Client: My target is a bacterial protein, annotated as a putative Se/S carrier protein-like domain-containing protein. How does my antibody Fv sit on it?

Target sequence: MHGLGKRVIMRGWTLRLGWWLVIDEGDCVAIFHSIHRVMKAEKVLKDQHLDVLLVPVPRSLSADCGMVVRYPRQIQTDVLRTLAEAKIDVIEVWLRQDGKYLRQI

Starting design: VH: EVQLVQSGAEVKKPGSSVKVSCKASGYDFTFYELHWVRQAPGQGLEWIGEIIPSTDVAHYNQKFKDRATLTVDKSTSTAYMELSSLRSEDTAVYYCARFKFGYSRDNEAVWGQGTLVTVSS VL: DIQMTQSPSSVSASVGDRVTITCKASQSVGDNLAWYQQKPGKSPKLLIYKASTLQSGVPSRFSDSGSGTDFTLTISSLQPEDFATYFCQQTFLIPWTFGGGTKVEIK

Predicted starting complex, target first:
Amino acid sequence: MHGLGKRVIMRGWTLRLGWWLVIDEGDCVAIFHSIHRVMKAEKVLKDQHLDVLLVPVPRSLSADCGMVVRYPRQIQTDVLRTLAEAKIDVIEVWLRQDGKYLRQI
Amino acid sequence: EVQLVQSGAEVKKPGSSVKVSCKASGYDFTFYELHWVRQAPGQGLEWIGEIIPSTDVAHYNQKFKDRATLTVDKSTSTAYMELSSLRSEDTAVYYCARFKFGYSRDNEAVWGQGTLVTVSS
Amino acid sequence: DIQMTQSPSSVSASVGDRVTITCKASQSVGDNLAWYQQKPGKSPKLLIYKASTLQSGVPSRFSDSGSGTDFTLTISSLQPEDFATYFCQQTFLIPWTFGGGTKVEIK
Repeated sequence: MHGLGKRVIMRGWTLRLGWWLVIDEGDCVAIFHSIHRVMKAEKVLKDQHLDVLLVPVPRSLSADCGMVVRYPRQIQTDVLRTLAEAKIDVIEVWLRQDGKYLRQI
Repeated sequence: EVQLVQSGAEVKKPGSSVKVSCKASGYDFTFYELHWVRQAPGQGLEWIGEIIPSTDVAHYNQKFKDRATLTVDKSTSTAYMELSSLRSEDTAVYYCARFKFGYSRDNEAVWGQGTLVTVSS
Repeated sequence: DIQMTQSPSSVSASVGDRVTITCKASQSVGDNLAWYQQKPGKSPKLLIYKASTLQSGVPSRFSDSGSGTDFTLTISSLQPEDFATYFCQQTFLIPWTFGGGTKVEIK
């Protein structure tokens, strides 16, 4: 079942094919209270054509559910505004940098 | 209209501290990071750090981590940058700025007018 | 930290000339690159963001090409108001870093 990787296109670095590479340098992850909230957030954000993806929560972070929303840092303002307009609360946002996660919210 | 209005110029002695204010207007202060950048005379731009007003989370350029403190007062929509243990090489114009380089097409980069801090004996 | 190397440090040019300024990042920044114009005593003014998007109100004679590590700002026909210093900036990773600047002077 997992023999085919999900293509992850990283901006300005390398083109990668692989289901194991889901969060990269310069990506943000948004953590929500439940899987229902994560799925609603993804739908709302994709309806606005924002470059987001549902991914497993990284081991170094904790979340109430096992999934988070990933997006490039530069669209963070658009993401947060869209979520606020849809009344979807985000718990935390972390930026992937230097192999670590830096808190944004 | 989005504006960032900074406090006036300051003259300081080596070893002292300076606190520069940056009052924001024309947008929701809590939605956007506020950044601090300095420019020494005849030199390029140097990023000091950023603060997220909604959470008070700040990130610093490692060069300034031990001397810079970024804070906000959400009730007045004002950001502050404090730099301690001042040296002559800290003489610069200090800017606050709101950078927005995402998908949005509205407000992309707004700079304060700058605050000259002169450090001399 | 991502080093931004900008060249040349200065250029003498006449009105009507084509001016090119290059900016090289020490690692890929994707399209997270902005260009600024700064005149003496003034705050920087954004010209281009996201490597190729022209800021509203900026004349079309300003353009950018490149992605990843190598970027070029072009002024296709220099105007009197274009004599200024120009900086690139990467917004990919903190700390944000800027090029050293290019002063465009009247020949």

Consultant: All structures and binding outcomes here are computed, not measured. H: and L: mark the binder's heavy and light chains, unprefixed residues are the target's, and numbering is sequential along each chain.

H:Glu33 and H:Glu50 form salt bridges with Arg73. CDR-H1 and CDR-H3 meet the helix carrying Thr77 and Asp78, while CDR-H2 lies against the strand from Arg103 to Ile105. In the light chain, L:Asn32 hydrogen-bonds to Gln74, L:Phe92 covers Glu25 and Gly26, and L:Leu93 rests against Gln97.

Client: How does arginine in place of L:Leu93 compare with this baseline?

Consultant: It is predicted to underperform, so the baseline stays. Leucine in CDR-L3 offers Gln97 a compact, nonpolar surface. The longer, charged arginine may fit poorly, but the variant cannot be placed reliably enough to tell.

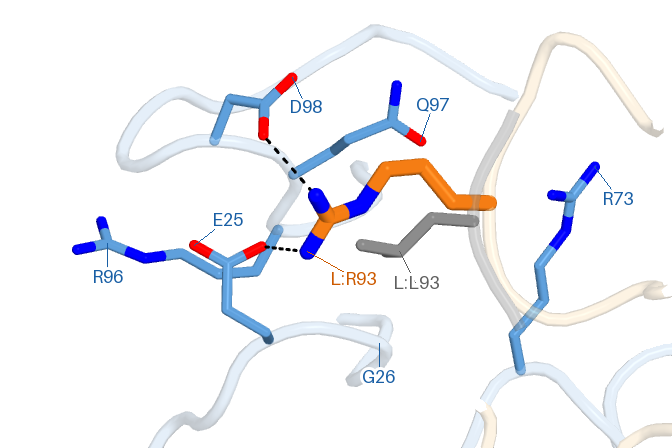
Arginine (orange) in place of L:Leu93 (gray), with target residues including Glu25, Gln97 and Asp98 in blue. Throughout, dashed lines are the polar contacts of just the one model drawn; some don't hold up in repeat predictions, and the text doesn't count them.

Client: Does phenylalanine in place of H:Thr55 leave binding unchanged?

Consultant: No, predicted binding rises sharply, and this becomes the baseline. Threonine in CDR-H2 touches only Ile105, whereas phenylalanine also reaches Leu80 and Val90. The ring likely buries a hydrophobic patch that threonine is too small to cover. Elsewhere, H:Phe31 shifts from Ala84 to Arg81 and Glu85, H:Glu33 gains a hydrogen bond to Thr77, and H:His59 loses its bond to the Arg103 backbone.

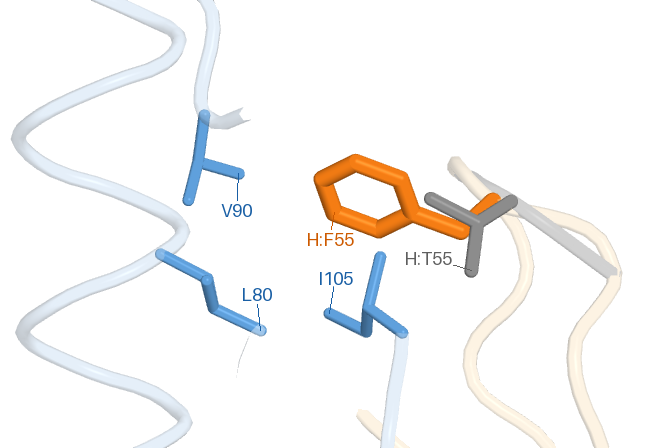
Phenylalanine in place of H:Thr55 beside target Leu80, Val90 and Ile105, with the old binder laid onto the new pose.

Client: Can glycine in place of L:Leu93 be regarded as beneficial?

Consultant: No, it is predicted to be detrimental, and leucine stays. Without a side chain, the position hardly reaches Gln97 and loses the Glu25 contact that leucine makes in this baseline. The hydrogen bond from L:Asn32 to Gln74 also goes. Lost packing and a more flexible loop could both contribute.

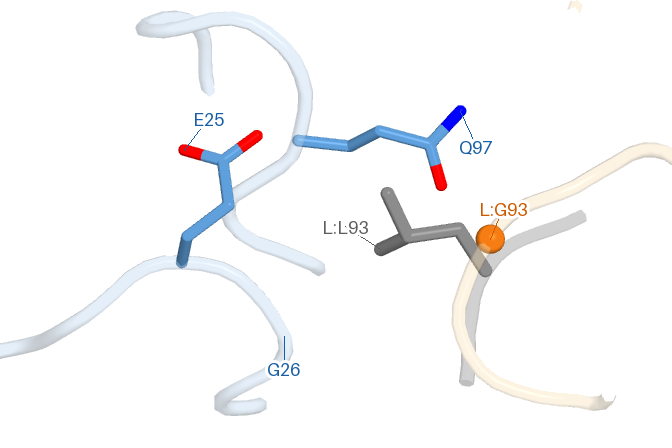
Glycine in place of L:Leu93, with target Glu25, Gly26 and Gln97.

Client: How does tryptophan in place of H:Tyr32 fare against the baseline?

Consultant: It is expected to bind less well and is dropped. The larger ring in CDR-H1 keeps tyrosine's contact with Thr77 and adds Arg81, but neighboring H:Phe31 loses Glu85. The extra bulk may disturb how the loop sits against the helix.

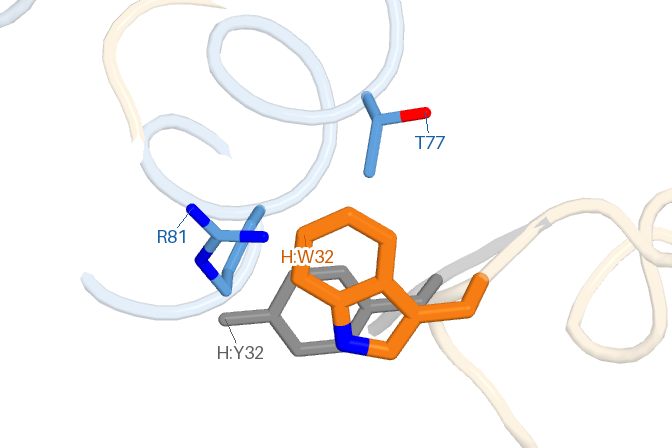
Tryptophan in place of H:Tyr32, with target Thr77 and Arg81.

Client: Is binding unchanged with asparagine in place of L:Phe92?

Consultant: No, modelled binding falls steeply, so phenylalanine remains. Its ring in CDR-L3 lies across Glu25 and Gly26, which asparagine only grazes. Glycine leaves the target's backbone accessible to a flat ring, and a small amide probably cannot replace that coverage. H:Glu33 also loses its hydrogen bond to Thr77.

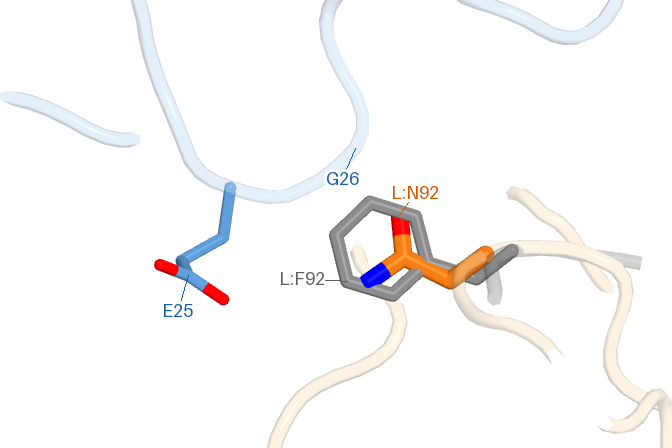
Asparagine in place of L:Phe92, with target Glu25 and Gly26.

Client: Would leucine in place of H:Tyr32 help engage the target?

Consultant: No, it is computed to be harmful, and tyrosine stays. Leucine still touches Thr77, but H:Lys100 now sits near the similarly charged Arg81, and L:Asn32 loses its bond to Gln74. Since tryptophan also falls short, tyrosine's particular shape or hydroxyl may matter more than simply reaching Thr77.

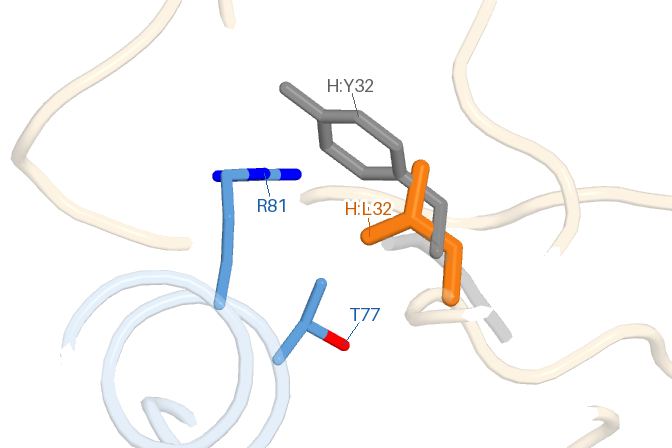
Leucine in place of H:Tyr32, with target Thr77 and Arg81.

Client: How does arginine in place of L:Leu93 compare now that the baseline carries H:Phe55?

Consultant: It is predicted to underperform by a wide margin and is set aside. Leucine lies against Glu25 and Gln97, while the arginine variant again has no dependable placement from which to read contacts. The added heavy-chain packing apparently cannot compensate for this mutation.

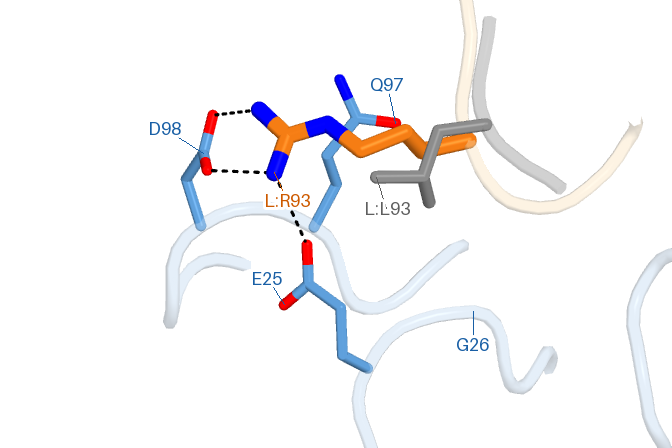
Arginine in place of L:Leu93, with target Glu25, Gly26, Gln97 and Asp98.

Client: Does lysine in place of L:Phe92 leave binding as it is?

Consultant: No, predicted binding goes down, and the baseline holds. Lysine hydrogen-bonds to the Glu25 backbone, forming no salt bridge with the acidic side chain. That bond seems a poor trade for the ring's packing over Glu25 and Gly26.

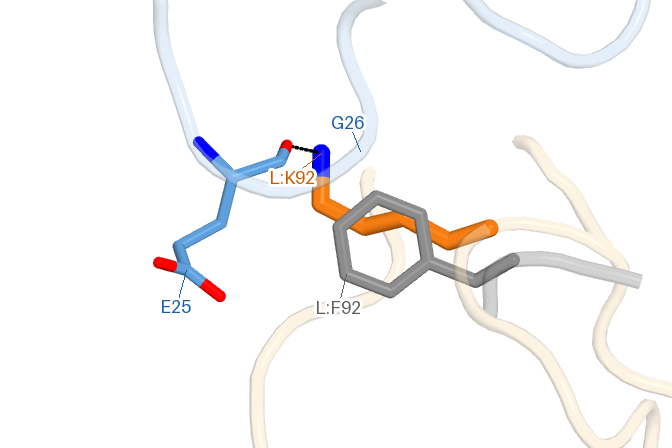
Lysine in place of L:Phe92, with target Glu25 and Gly26.

Client: Can aspartate in place of L:Trp96 be considered beneficial?

Consultant: Yes, it is predicted to be beneficial and joins the baseline. Tryptophan in CDR-L3 only brushes Arg73, whereas aspartate forms a salt bridge with it. H:Glu50 loses its own bridge to that arginine, so the gain may reflect a better-placed negative charge. H:Tyr32 also gains a hydrogen bond to Arg81, while L:Leu93 loses contact with Glu25.

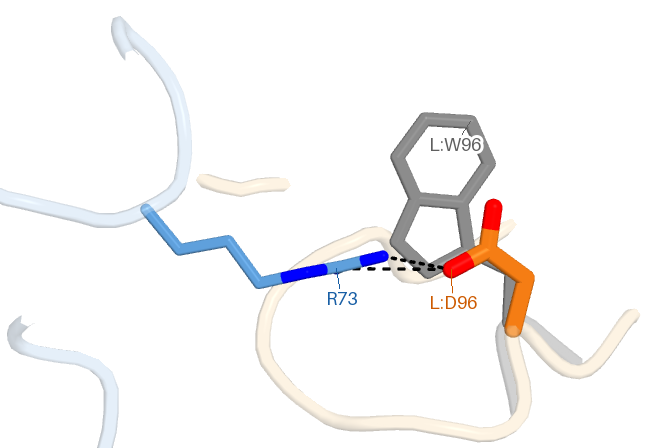
Aspartate in place of L:Trp96, with target Arg73.

Client: How do you rate glutamine in place of L:Leu93 against that baseline?

Consultant: It is expected to bind far less well, so leucine is kept. Glutamine preserves the Gln97 contact and adds a hydrogen bond to Asp98, but H:Glu33 loses Thr77 and H:Tyr103 loses Asp51. The new bond may not repay the cost of stripping water from an amide. Together with arginine and glycine, this suggests a need for nonpolar bulk here.

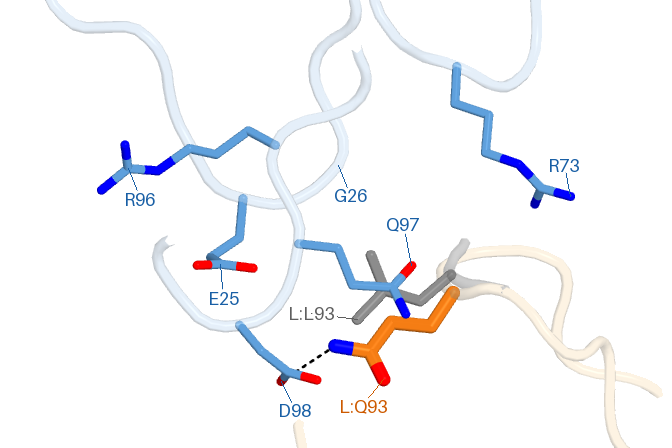
Glutamine in place of L:Leu93, with target residues including Glu25, Gln97 and Asp98.

Client: Does binding stay the same with aspartate in place of L:Asn32?

Consultant: No, computed binding drops greatly, and the mutation is left out. Asparagine in CDR-L1 rests against Gln74, while the variant's position on the target is too uncertain to describe. The side chains are nearly the same shape, so the added negative charge or the lost hydrogen-bond donor is a plausible cause.

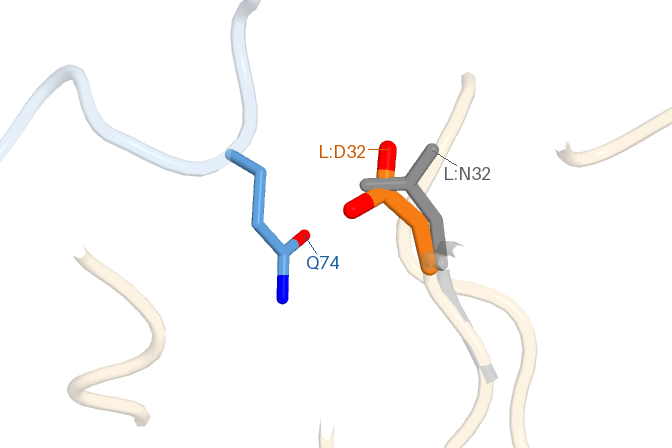
Aspartate in place of L:Asn32 beside target Gln74, with the variant laid onto the earlier design's pose.

Client: Is lysine in place of H:His59 beneficial?

Consultant: Probably not: the prediction leans toward weaker binding, and histidine stays. Both side chains touch Gln104 from CDR-H2, but only histidine hydrogen-bonds to its backbone. Losing that bond, along with H:Glu33's packing against Thr77, may outweigh the return of the salt bridge between H:Glu50 and Arg73.

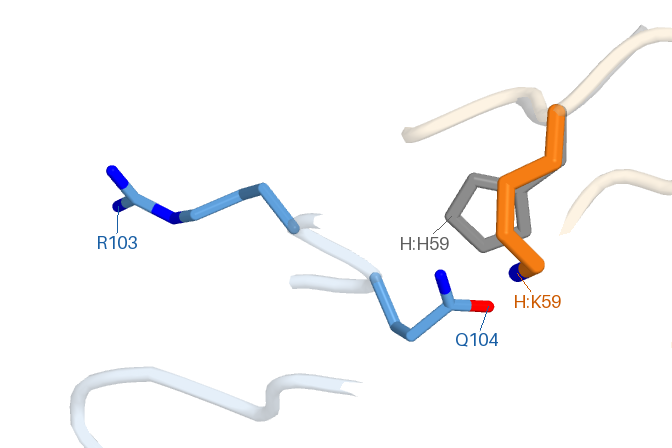
Lysine in place of H:His59, with target Arg103 and Gln104.

Client: How does tyrosine in place of L:Phe92 compare with the baseline?

Consultant: It is predicted to fall far short and is not kept. Tyrosine still covers Glu25 and Gly26 and adds a hydrogen bond to the Glu25 backbone, so local contacts do not explain the large loss. Accommodating the hydroxyl might shift the binder, since H:Glu33 loses its packing against Thr77 and H:Tyr103 loses Asp51.

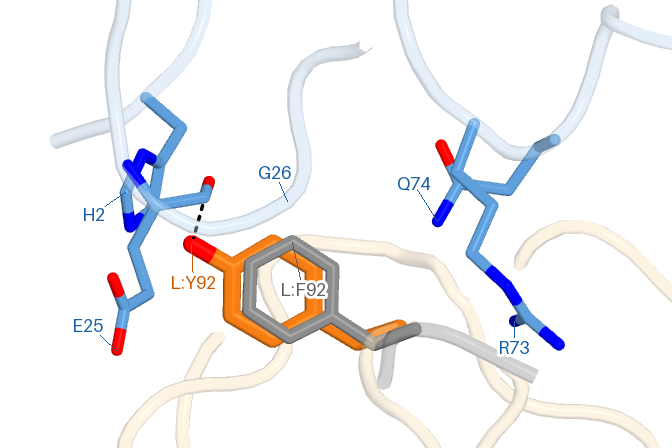
Tyrosine in place of L:Phe92, with target residues including Glu25, Gly26 and Gln74.

Client: Does lysine in place of L:Gly30 leave binding unchanged?

Consultant: No, modelled binding goes up, and this variant becomes the baseline. Glycine in CDR-L1 makes no lasting contact, whereas lysine reaches Asp24 and forms a salt bridge. The gain plausibly comes from pairing charges at a previously unused position. H:Glu50 also regains its bridge to Arg73, although H:Glu33 lets go of Thr77.

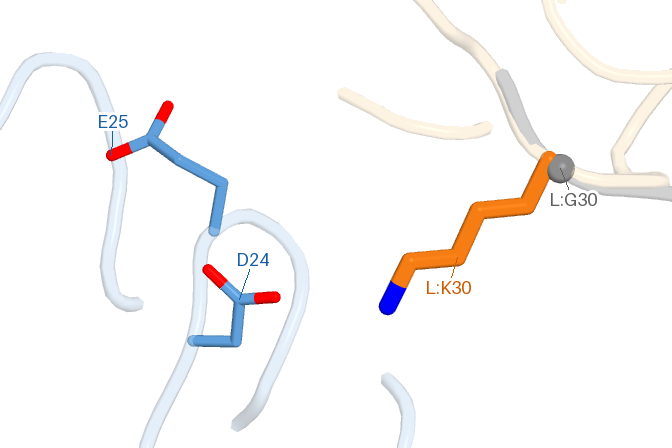
Lysine in place of L:Gly30, with target Asp24 and Glu25.

Client: Can histidine in place of H:Ser104 be regarded as helpful?

Consultant: No, it is predicted to be inconsequential, so serine stays. Serine in CDR-H3 already hydrogen-bonds to Asp78 and Arg81. Histidine keeps those bonds and adds packing against Leu50 and Asp78, which apparently contributes little on balance.

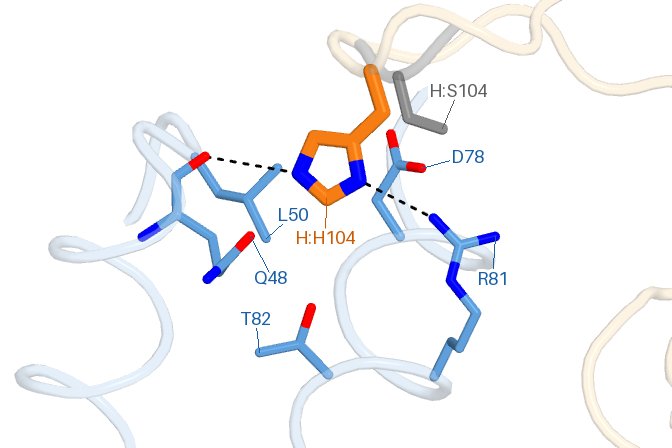
Histidine in place of H:Ser104, with target residues including Leu50, Asp78 and Arg81.

Client: Which design comes out best overall?

Consultant: The one with phenylalanine in place of H:Thr55, aspartate in place of L:Trp96 and lysine in place of L:Gly30. It is predicted to bind far better than the start, and its interface is modelled with confidence.

Final design: VH: EVQLVQSGAEVKKPGSSVKVSCKASGYDFTFYELHWVRQAPGQGLEWIGEIIPSFDVAHYNQKFKDRATLTVDKSTSTAYMELSSLRSEDTAVYYCARFKFGYSRDNEAVWGQGTLVTVSS VL: DIQMTQSPSSVSASVGDRVTITCKASQSVKDNLAWYQQKPGKSPKLLIYKASTLQSGVPSRFSDSGSGTDFTLTISSLQPEDFATYFCQQTFLIPDTFGGGTKVEIK

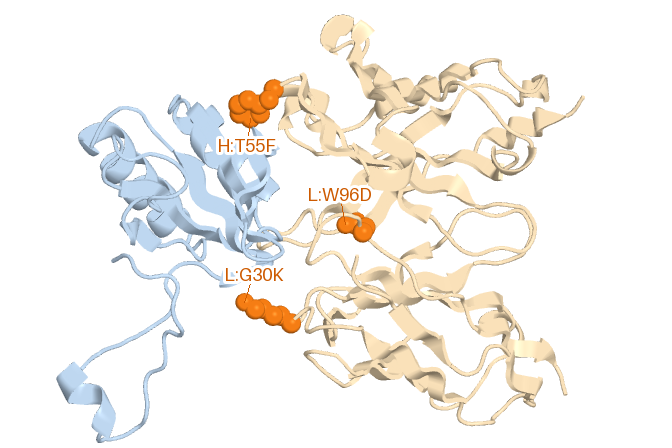
The whole final complex, with the target pale blue, the binder pale orange and the side chains that differ from the start as orange spheres.

Client: What does this target want from a binder?

Consultant: The predictions favor a large hydrophobic side chain, as in H:Phe55, over Leu80, Val90 and Ile105. They also favor complementary charges, with L:Asp96 and H:Glu50 at Arg73, and L:Lys30 at Asp24. Around these, they prefer the plain aromatic ring of L:Phe92 over Glu25 and Gly26, nonpolar L:Leu93 against Gln97, neutral L:Asn32 at Gln74, H:Tyr32 on the helix and, less certainly, H:His59 at Gln104. Serine or histidine serves about equally at H:104, each bonding to Asp78 and Arg81.

They disfavor polar groups at L:92 and L:93, even ones that add a hydrogen bond, as well as glycine at L:93, aspartate at L:32, and tryptophan or leucine at H:32.